# A helical minibinder against FliT

The surface this binder covers is almost entirely helical: a run of leucines, isoleucines and aromatic rings, bordered by serines, glutamines and acidic residues, with an arginine-rich stretch at one end. It belongs to the flagellar protein FliT from an unclassified Gilvimarinus.

Target sequence: MQEFDWRGIIEQTKEFNKRLRDNAEKGEWDRFGELSLQRDQVLHQLDCPALQTLDESESMALSAEIAALQRQNQTIQAISQRYLADIRQEHQQNRTNNRAINAYHRS

The starting minibinder, 75 residues long, laid its first helix along most of this surface, while its second and third helices reached the basic end.

Starting sequence: SEEEEEESSSFREFLRSFLGDLRQLNMFAQALELIQKDPAQFYALLAAAEEEEEEEEEEEAEEDFIERLMRKRKQ

Predicted complex (target, then binder):
């Protein structure tokens, strides 16, 4: 059964990662979320019994590709983490400001 | 049922660990999308998650903030 097109799955995932990064940098989180789910679905196709039909050379190549995808994912996640951290920091500052305003709310 | 080499089992475990790492990005995606769709709900969840963090020591940094936030959303 040589229908296991893991290379195609890897190429699709690289394209998703490219689009994910672009949308994260632009703050298009609606699109980002859709792409993230689609990427996840494609990658889960790798977790199948056909994986055991790979010879040693193919297994090593796939492992190297997965490691590269992990690094891409880490980069994308860092962007989203920074966005969320900035929002949290702004929220904490606003809470501090609002408490000061409320304490000063006199005539 | 059998056809299974120890090598294949180890590789599938490696793959599943990688797939698990992708789940956390999905959580960030949900949180950031929620900010845009329902900011009031997001900030309510944020406040609850941060309040729980303040009550716990940081030595328990096994649960990331994003995981705590998403857990609160499901409640």
């Amino acid at each position: 059964m040589q229908e296991f097109d893991w290379r195609g799955i890897i190429e699709q995932t690289k394209e998703f990662n490219k689009r994910l990064r672009d949308n994260a940098e632009k703050g298009e989180w609606d699109r980002f979320g859709e792409l993230s789910l689609q990427r996840d679905q494609v990658l889960h196709q790798l977790d199948c019994p056909a994986l055991q039909t790979l010879d040693e050379s193919e297994s090593m190549a796939l492992s190297a590709e997965i490691a590269a995808l992990q690094r891409q994912n880490q980069t994308i996640q860092a962007i989203s983490q920074r966005y969320l951290a900035d929002i949290r920091q702004e929220h904490q500052q606003n809470r501090t400001n609002n408490r000061a305003i409320n304490a000063y709310h006199r005539s | 049922s059998e056809e299974e080499e120890e090598e294949s089992s180890s590789f599938r475990e490696f793959l599943r660990s990688f797939l698990g790492d992708l789940r956390q990005l999905n959580m960030f995606a949900q949180a950031l999308e929620l900010i845009q769709k329902d900011p009031a709900q997001f900030y309510a969840l944020l406040a609850a998650a941060e309040e729980e963090e303040e009550e716990e020591e940081e030595e328990e940094a096994e649960e990331d903030f994003i995981e705590r936030l998403m857990r609160k959303r499901k409640q």

All structures here were modelled and all binding effects predicted from them, not measured. Each candidate was built on the template, meaning the best design so far. Residues are the binder's unless assigned to the target, FliT.

## The length of the first helix

When Asn26→Ser, Glu33→Leu and Phe65→Leu went into the binder, predicted affinity fell sharply. Asn26 had hydrogen-bonded to target Ser36 and Asp40, Glu33 had touched target Asp30, and Phe65 had rested on target Leu84 and Arg88. Serine may be too short for those bonds, but the candidate could not be placed reliably, leaving the cause open.

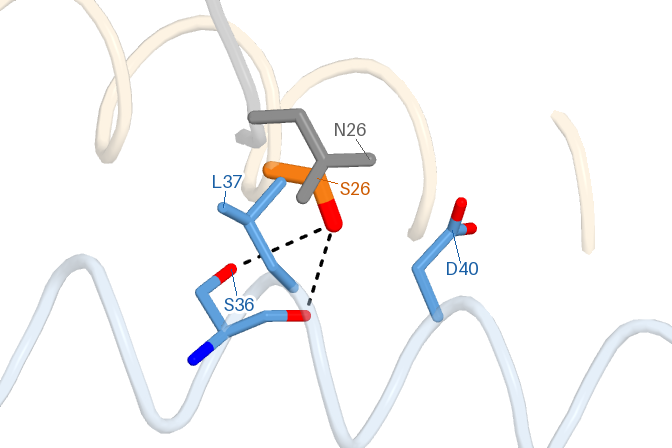
Asn26→Ser near target Ser36 and Asp40, with the old side chain gray, the new one orange and target residues blue. In every panel, a dashed line is a polar contact in that particular model; some don't hold up in repeat predictions, and the text doesn't count them.

Under Phe11→Trp, Leu32→Phe and Lys37→Arg, predicted affinity moved upward, and this became the template. Both enlarged side chains kept their partners, with Trp11 adding target Ile66 and Phe32 adding target Ile87. Arg37 made no lasting contact. Broader hydrophobic burial plausibly outweighed the loss of Arg12's salt bridge to target Asp47.

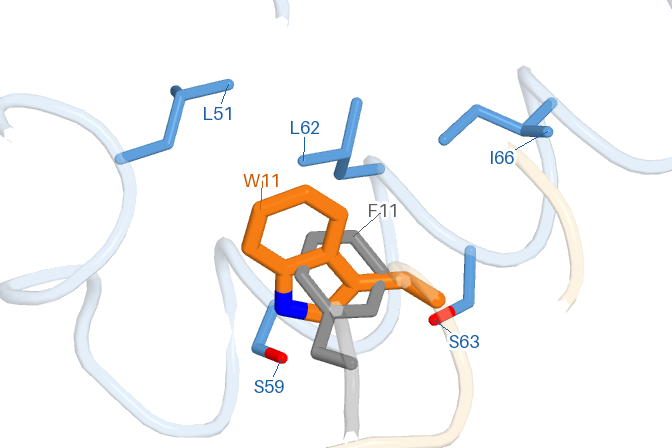
Phe11→Trp among target Leu51, Leu62, Ser63 and Ile66.

Modelled binding after Phe18→Trp, Phe32→Ile and Phe42→Leu dropped far below the template's, and no trustworthy pose emerged. Phe18 had sat among target Leu43, Leu69, Gln70 and Asn73, where an indole may not fit, though the other mutations also removed rings from the interface.

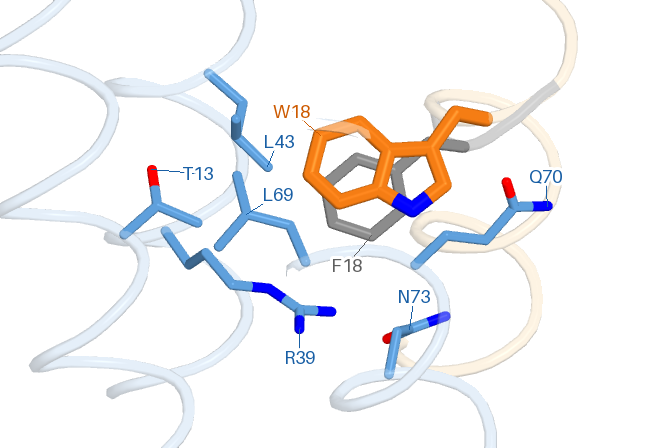
Phe18→Trp among target Leu43, Leu69, Gln70 and Asn73.

The Arg12→Ser, Ala29→Glu candidate looked like a step backward in the prediction. Position 12 only grazed target Gln52 either way. Glu29 kept alanine's contact with target Phe32 and added target Gly33, but holding a carboxylate against that nonpolar patch probably cost hydration.

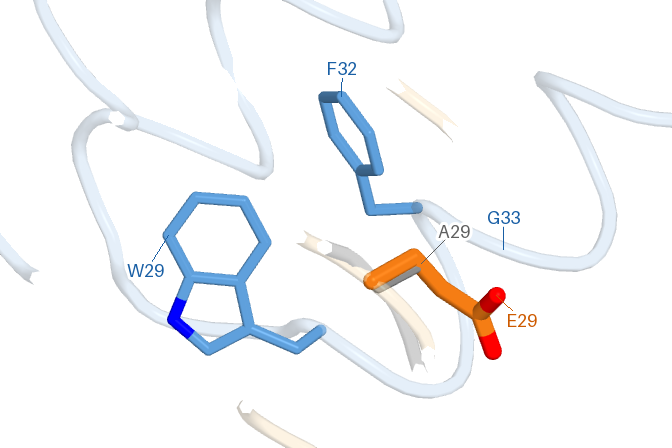
Ala29→Glu beside target Trp29, Phe32 and Gly33.

With Glu33→Gln and Lys72→Leu in the binder, predicted affinity rose, and both were carried forward. Gln33 stayed against target Asp30, which gained a salt bridge from Arg37, while position 72 remained off the interface. Removing an acid beside another acid is the likeliest explanation, though it was not tested alone.

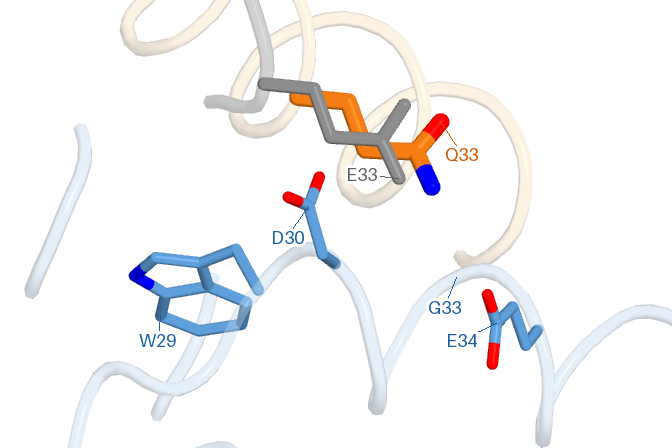
Glu33→Gln near target Trp29, Asp30 and Glu34.

## The patch around target Leu84

Under Gln24→Asp, Phe28→Leu and Leu46→Met, computed affinity declined. Asp24 lost the hydrogen bond to target Gln77, and Leu28 held target Gln81 and Leu84 but no longer reached target Ser80. Met46 still touched target His91, so suspicion falls on the two shortened side chains.

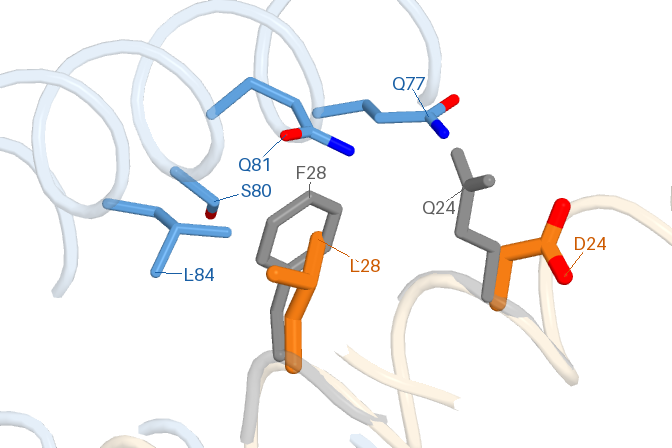
Phe28→Leu and Gln24→Asp against target Gln77, Ser80, Gln81 and Leu84.

Per the model, binding after Phe28→Leu and Phe65→Val also moved downward. Val65 stayed on target Arg88, but Leu28 again missed target Ser80, and even the unchanged Gln24 lost its bond to target Gln77. Together these candidates suggest that position 28 needs a ring's reach.

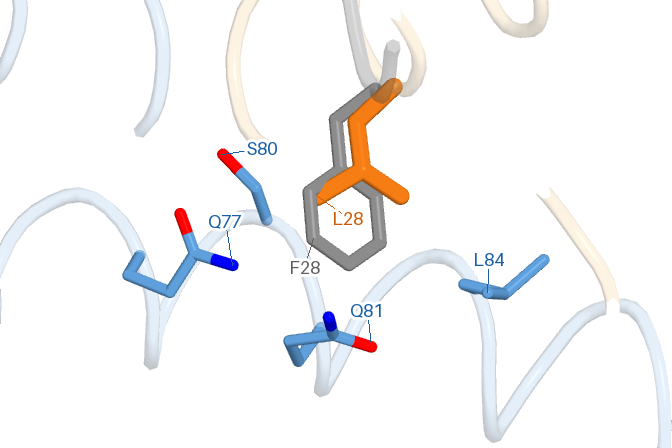
Phe28→Leu against target Gln77, Ser80, Gln81 and Leu84.

## The edge along target Ser63

The Phe14→His, Ser17→Lys candidate looked like a wash in the model. His14 kept the packing on target Ile66 and hydrogen-bonded to target Ser63, whereas Lys17 gave up serine's bond to target Gln70. Gain and loss may have cancelled, and the template stood.

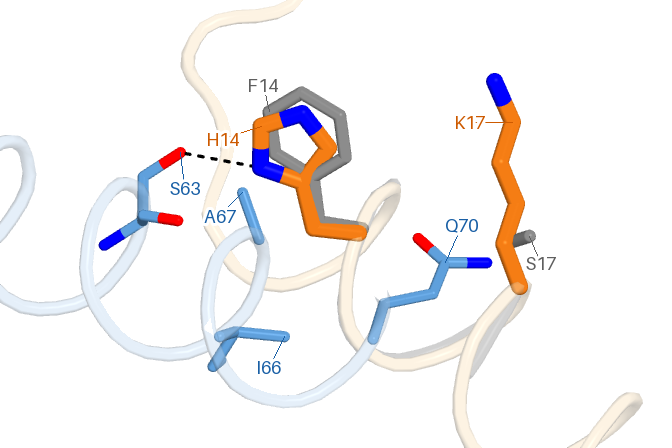
Phe14→His and Ser17→Lys beside target Ser63, Ile66 and Gln70.

When Trp11→Thr and Phe14→His went in, predicted affinity held, and neither was adopted. Of tryptophan's broad packing, Thr11 retained only target Leu62, but it hydrogen-bonded to target Ser59, while His14 bonded to target Ser63 and Gln70. On this edge, polar contacts could apparently substitute for some burial.

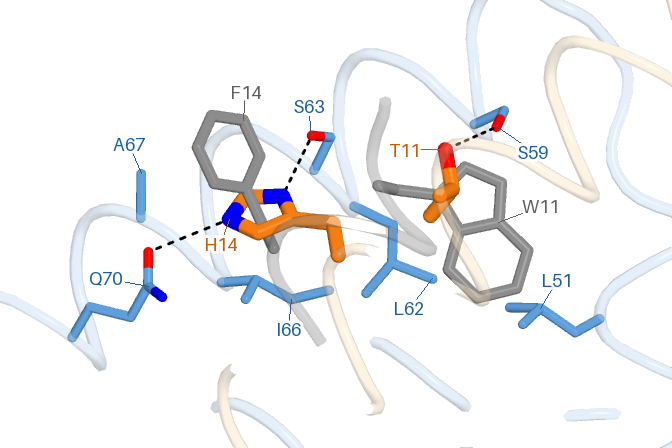
Trp11→Thr and Phe14→His near target Ser59, Leu62, Ser63, Ile66 and Gln70.

## The basic end and the central surface

Under Ser10→Gly, Asp21→His and Glu50→Tyr, modelled affinity went down. Tyr50 traded a salt bridge with target Arg88 for hydrogen bonds and packing around target Arg88 and Gln92. Meanwhile Ser10's bond to target Ser63 disappeared, as did those from Ser17 and Asp21 to target Gln70, losses the tyrosine seemingly could not repay.

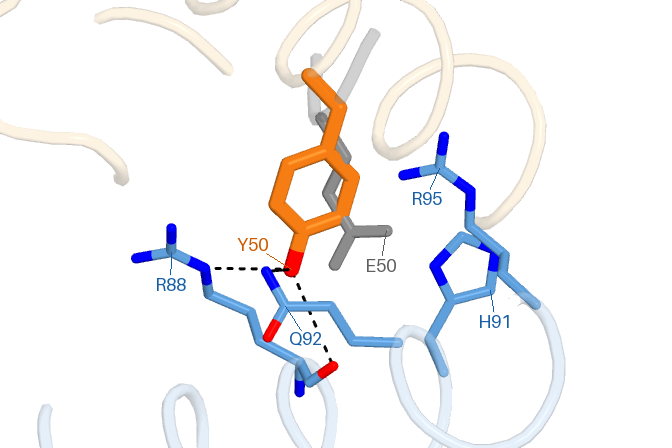
Glu50→Tyr among target Arg88, His91, Gln92 and Arg95.

Predicted binding after Leu22→Phe and Phe65→Tyr was weaker than the template's. Phe22 reached further, to target Leu69, Gln70 and Asn73, and Tyr65 added target Leu84. However, Trp11 and Phe14 both came away from target Ser63, so extra bulk midway along the helix may have unseated its beginning.

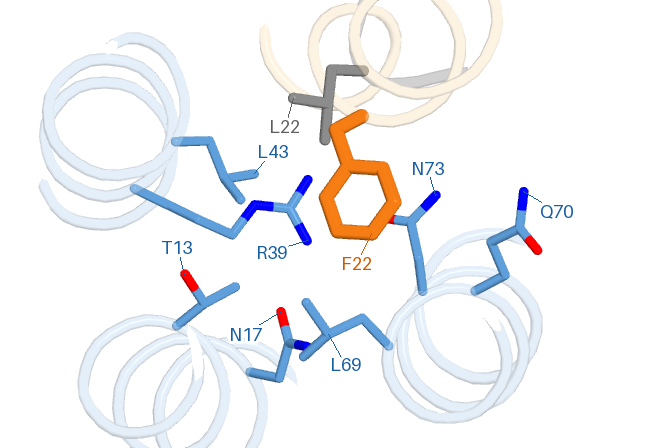
Leu22→Phe among target Arg39, Leu43, Leu69, Gln70 and Asn73.

The Leu19→Ala, Gln24→Glu, Ala29→Val candidate came out as a predicted setback. Ala19 lost a glancing contact with target His44, and Glu24 did not keep the hydrogen bond to target Gln77. Val29 met target Gly33, as glutamate had, hinting that size matters there as well as charge.

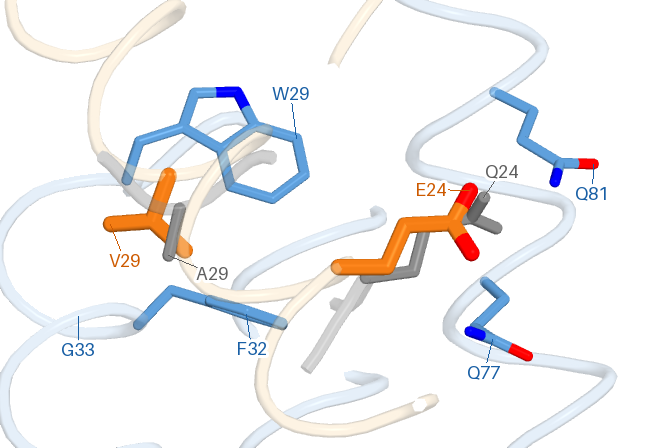
Ala29→Val and Gln24→Glu with target Phe32, Gly33, Gln77 and Gln81.

## From target Trp29 to Ile66

Putting in Ser17→Asp, Asp21→Asn and Phe32→Leu lowered predicted affinity. Asn21 preserved its hydrogen bond to target Gln70, but Asp17 did not. Leu32 still lay against target Trp29, Ser80 and Tyr83 while falling short of target Leu84. Either loss could have mattered.

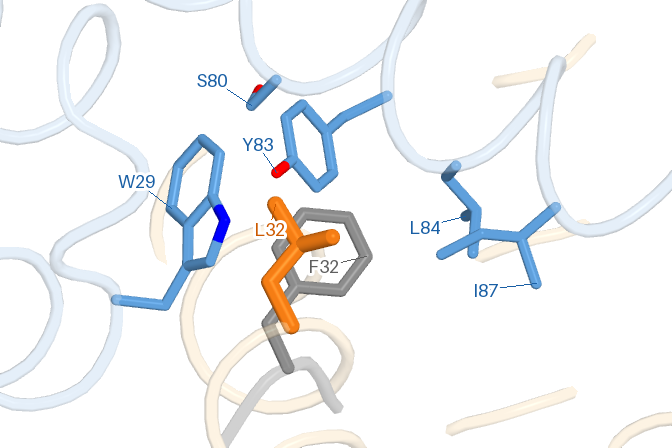
Phe32→Leu among target Trp29, Ser80, Tyr83 and Leu84.

Under Phe28→Tyr and Arg37→Ala, computed affinity stayed about level, and the template was kept. Tyr28 reproduced phenylalanine's packing on target Ser80, Gln81 and Leu84. Ala37 gave up the salt bridge to target Asp30, which suggests that the bridge was dispensable, unless tyrosine compensated.

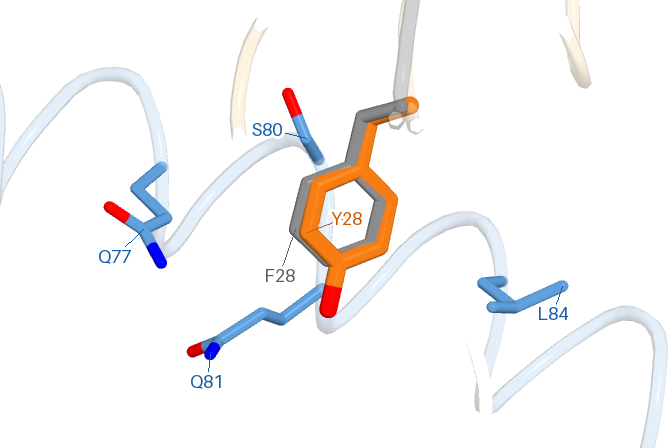
Phe28→Tyr against target Ser80, Gln81 and Leu84.

Per the model, binding after Leu15→Ile and Phe65→Asp fell steeply. Ile15 shifted from target Ile66 toward target Asp47 and Leu51, and Trp11 also lost target Ile66. Asp65 replaced packing on target Arg88 with a salt bridge. A β-branched residue may have disturbed the first helix, or the charge pair may have been a poor substitute for a ring.

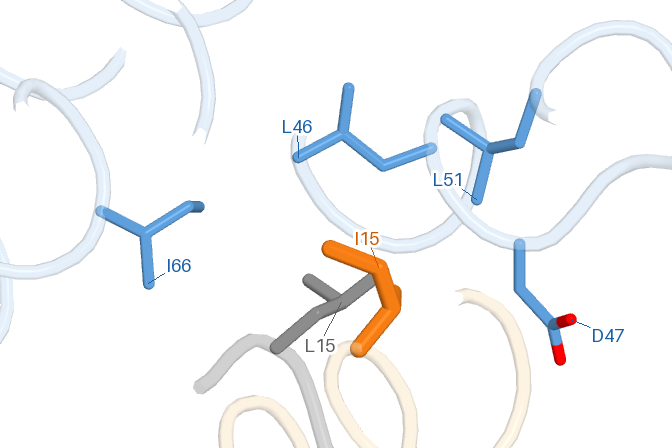
Leu15→Ile among target Leu46, Asp47, Leu51 and Ile66.

The Phe14→His, Glu60→Leu candidate looked like an improvement in the prediction and became the template. His14 again hydrogen-bonded to target Ser63 while covering target Ile66. Leu60, in a loop, only brushed target Arg88, but Glu62 settled onto target Gln81 and Ala85, and Glu50 lost its bridge to target Arg88. Since His14 had appeared in two neutral candidates, it cannot take the credit alone.

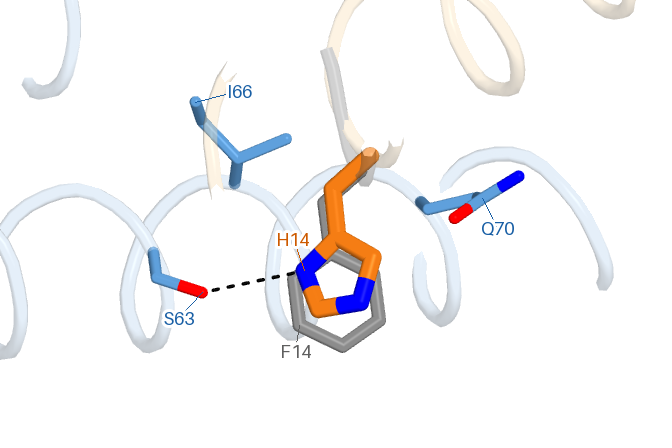
Phe14→His beside target Ser63, Ile66 and Gln70.

## Around target Asn73 and Asp40

When Phe18→Ile and Phe28→Tyr entered this template, predicted affinity fell. Ile18 did not reach target Asn73, and Asp21 lost its bond to target Gln70. Tyr28 kept its position's contacts and had seemed tolerable earlier, making the missing ring at 18 the likelier cause.

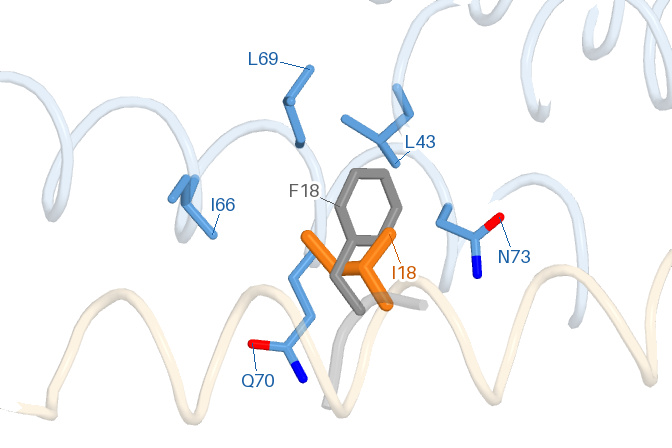
Phe18→Ile among target Leu43, Ile66, Leu69, Gln70 and Asn73.

Under Asp21→Ser and Phe65→Val, modelled affinity moved downward. Position 21 switched its hydrogen bond from target Gln70 to target Asn73, and position 65 moved from target Arg88 to target Leu84. Phe18 also lost target Ile66, so the new contacts may reflect a poorer overall seating.

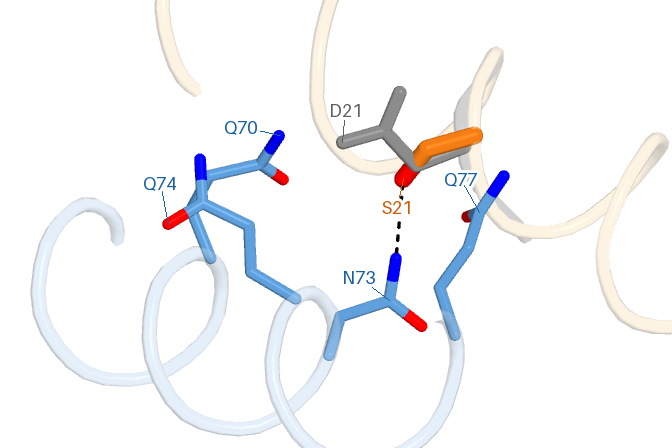
Asp21→Ser near target Gln70, Asn73, Gln74 and Gln77.

Computed binding after Asn26→Asp and Ile35→Lys moved neither up nor down, leaving the template unchanged. Asp26 kept the bond to target Ser36 but set a negative charge beside target Asp40. Lys35 packed against target Ile87, perhaps offsetting that repulsion.

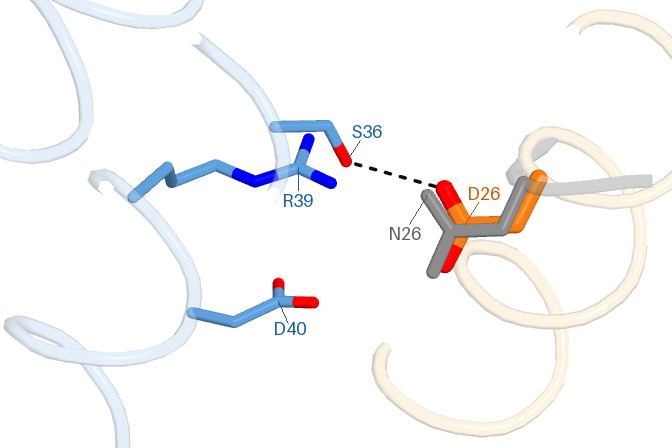
Asn26→Asp near target Ser36, Arg39 and Asp40.

## The whole interface

The best design carried Phe11→Trp, Phe14→His, Leu32→Phe, Glu33→Gln, Lys37→Arg, Glu60→Leu and Lys72→Leu. It was predicted to bind far better than the start, with a confidently modelled interface.

Final sequence: SEEEEEESSSWREHLRSFLGDLRQLNMFAQAFQLIQRDPAQFYALLAAAEEEEEEEEEELAEEDFIERLMRLRKQ

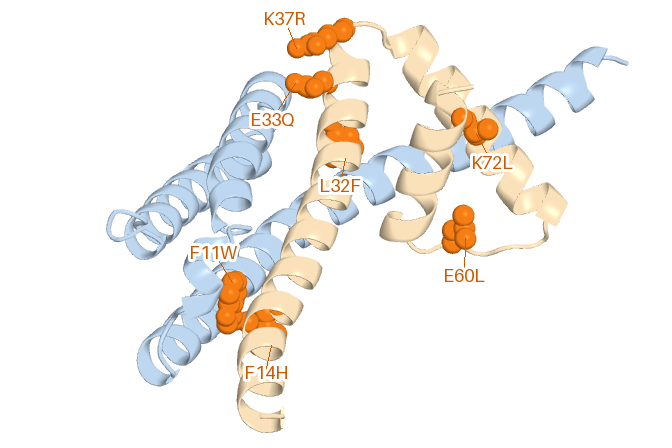
The final complex, with the target pale blue, the binder pale orange and side chains that differ from the start as orange spheres.

Because mutations always came in groups, the preferences of single positions are inferences. The predictions favor a first helix with a large hydrophobic face: Trp11 near target Leu62, Phe18 between target Leu43 and Leu69, phenylalanine or tyrosine at 28 and Phe32 around target Leu84, supported by leucines at 15, 22 and 25. Along its edges they favor hydrogen bonds from His14 to target Ser63, from Ser17 and Asp21 to target Gln70, and from Asn26 to target Ser36, with neutral glutamines at 24 and 33. At the basic end, they favor glutamates facing target Arg88 and Arg95, together with Phe65, every replacement of which came in a weaker candidate.

The predictions argue against shrinking the rings at 18, 28 and 32, adding bulk at 18, 22 or 29, and placing acids at 17, 24 or 29. Extra local contacts tended not to help when the first helix lost its hold around target Ser63, Ile66 and Gln70.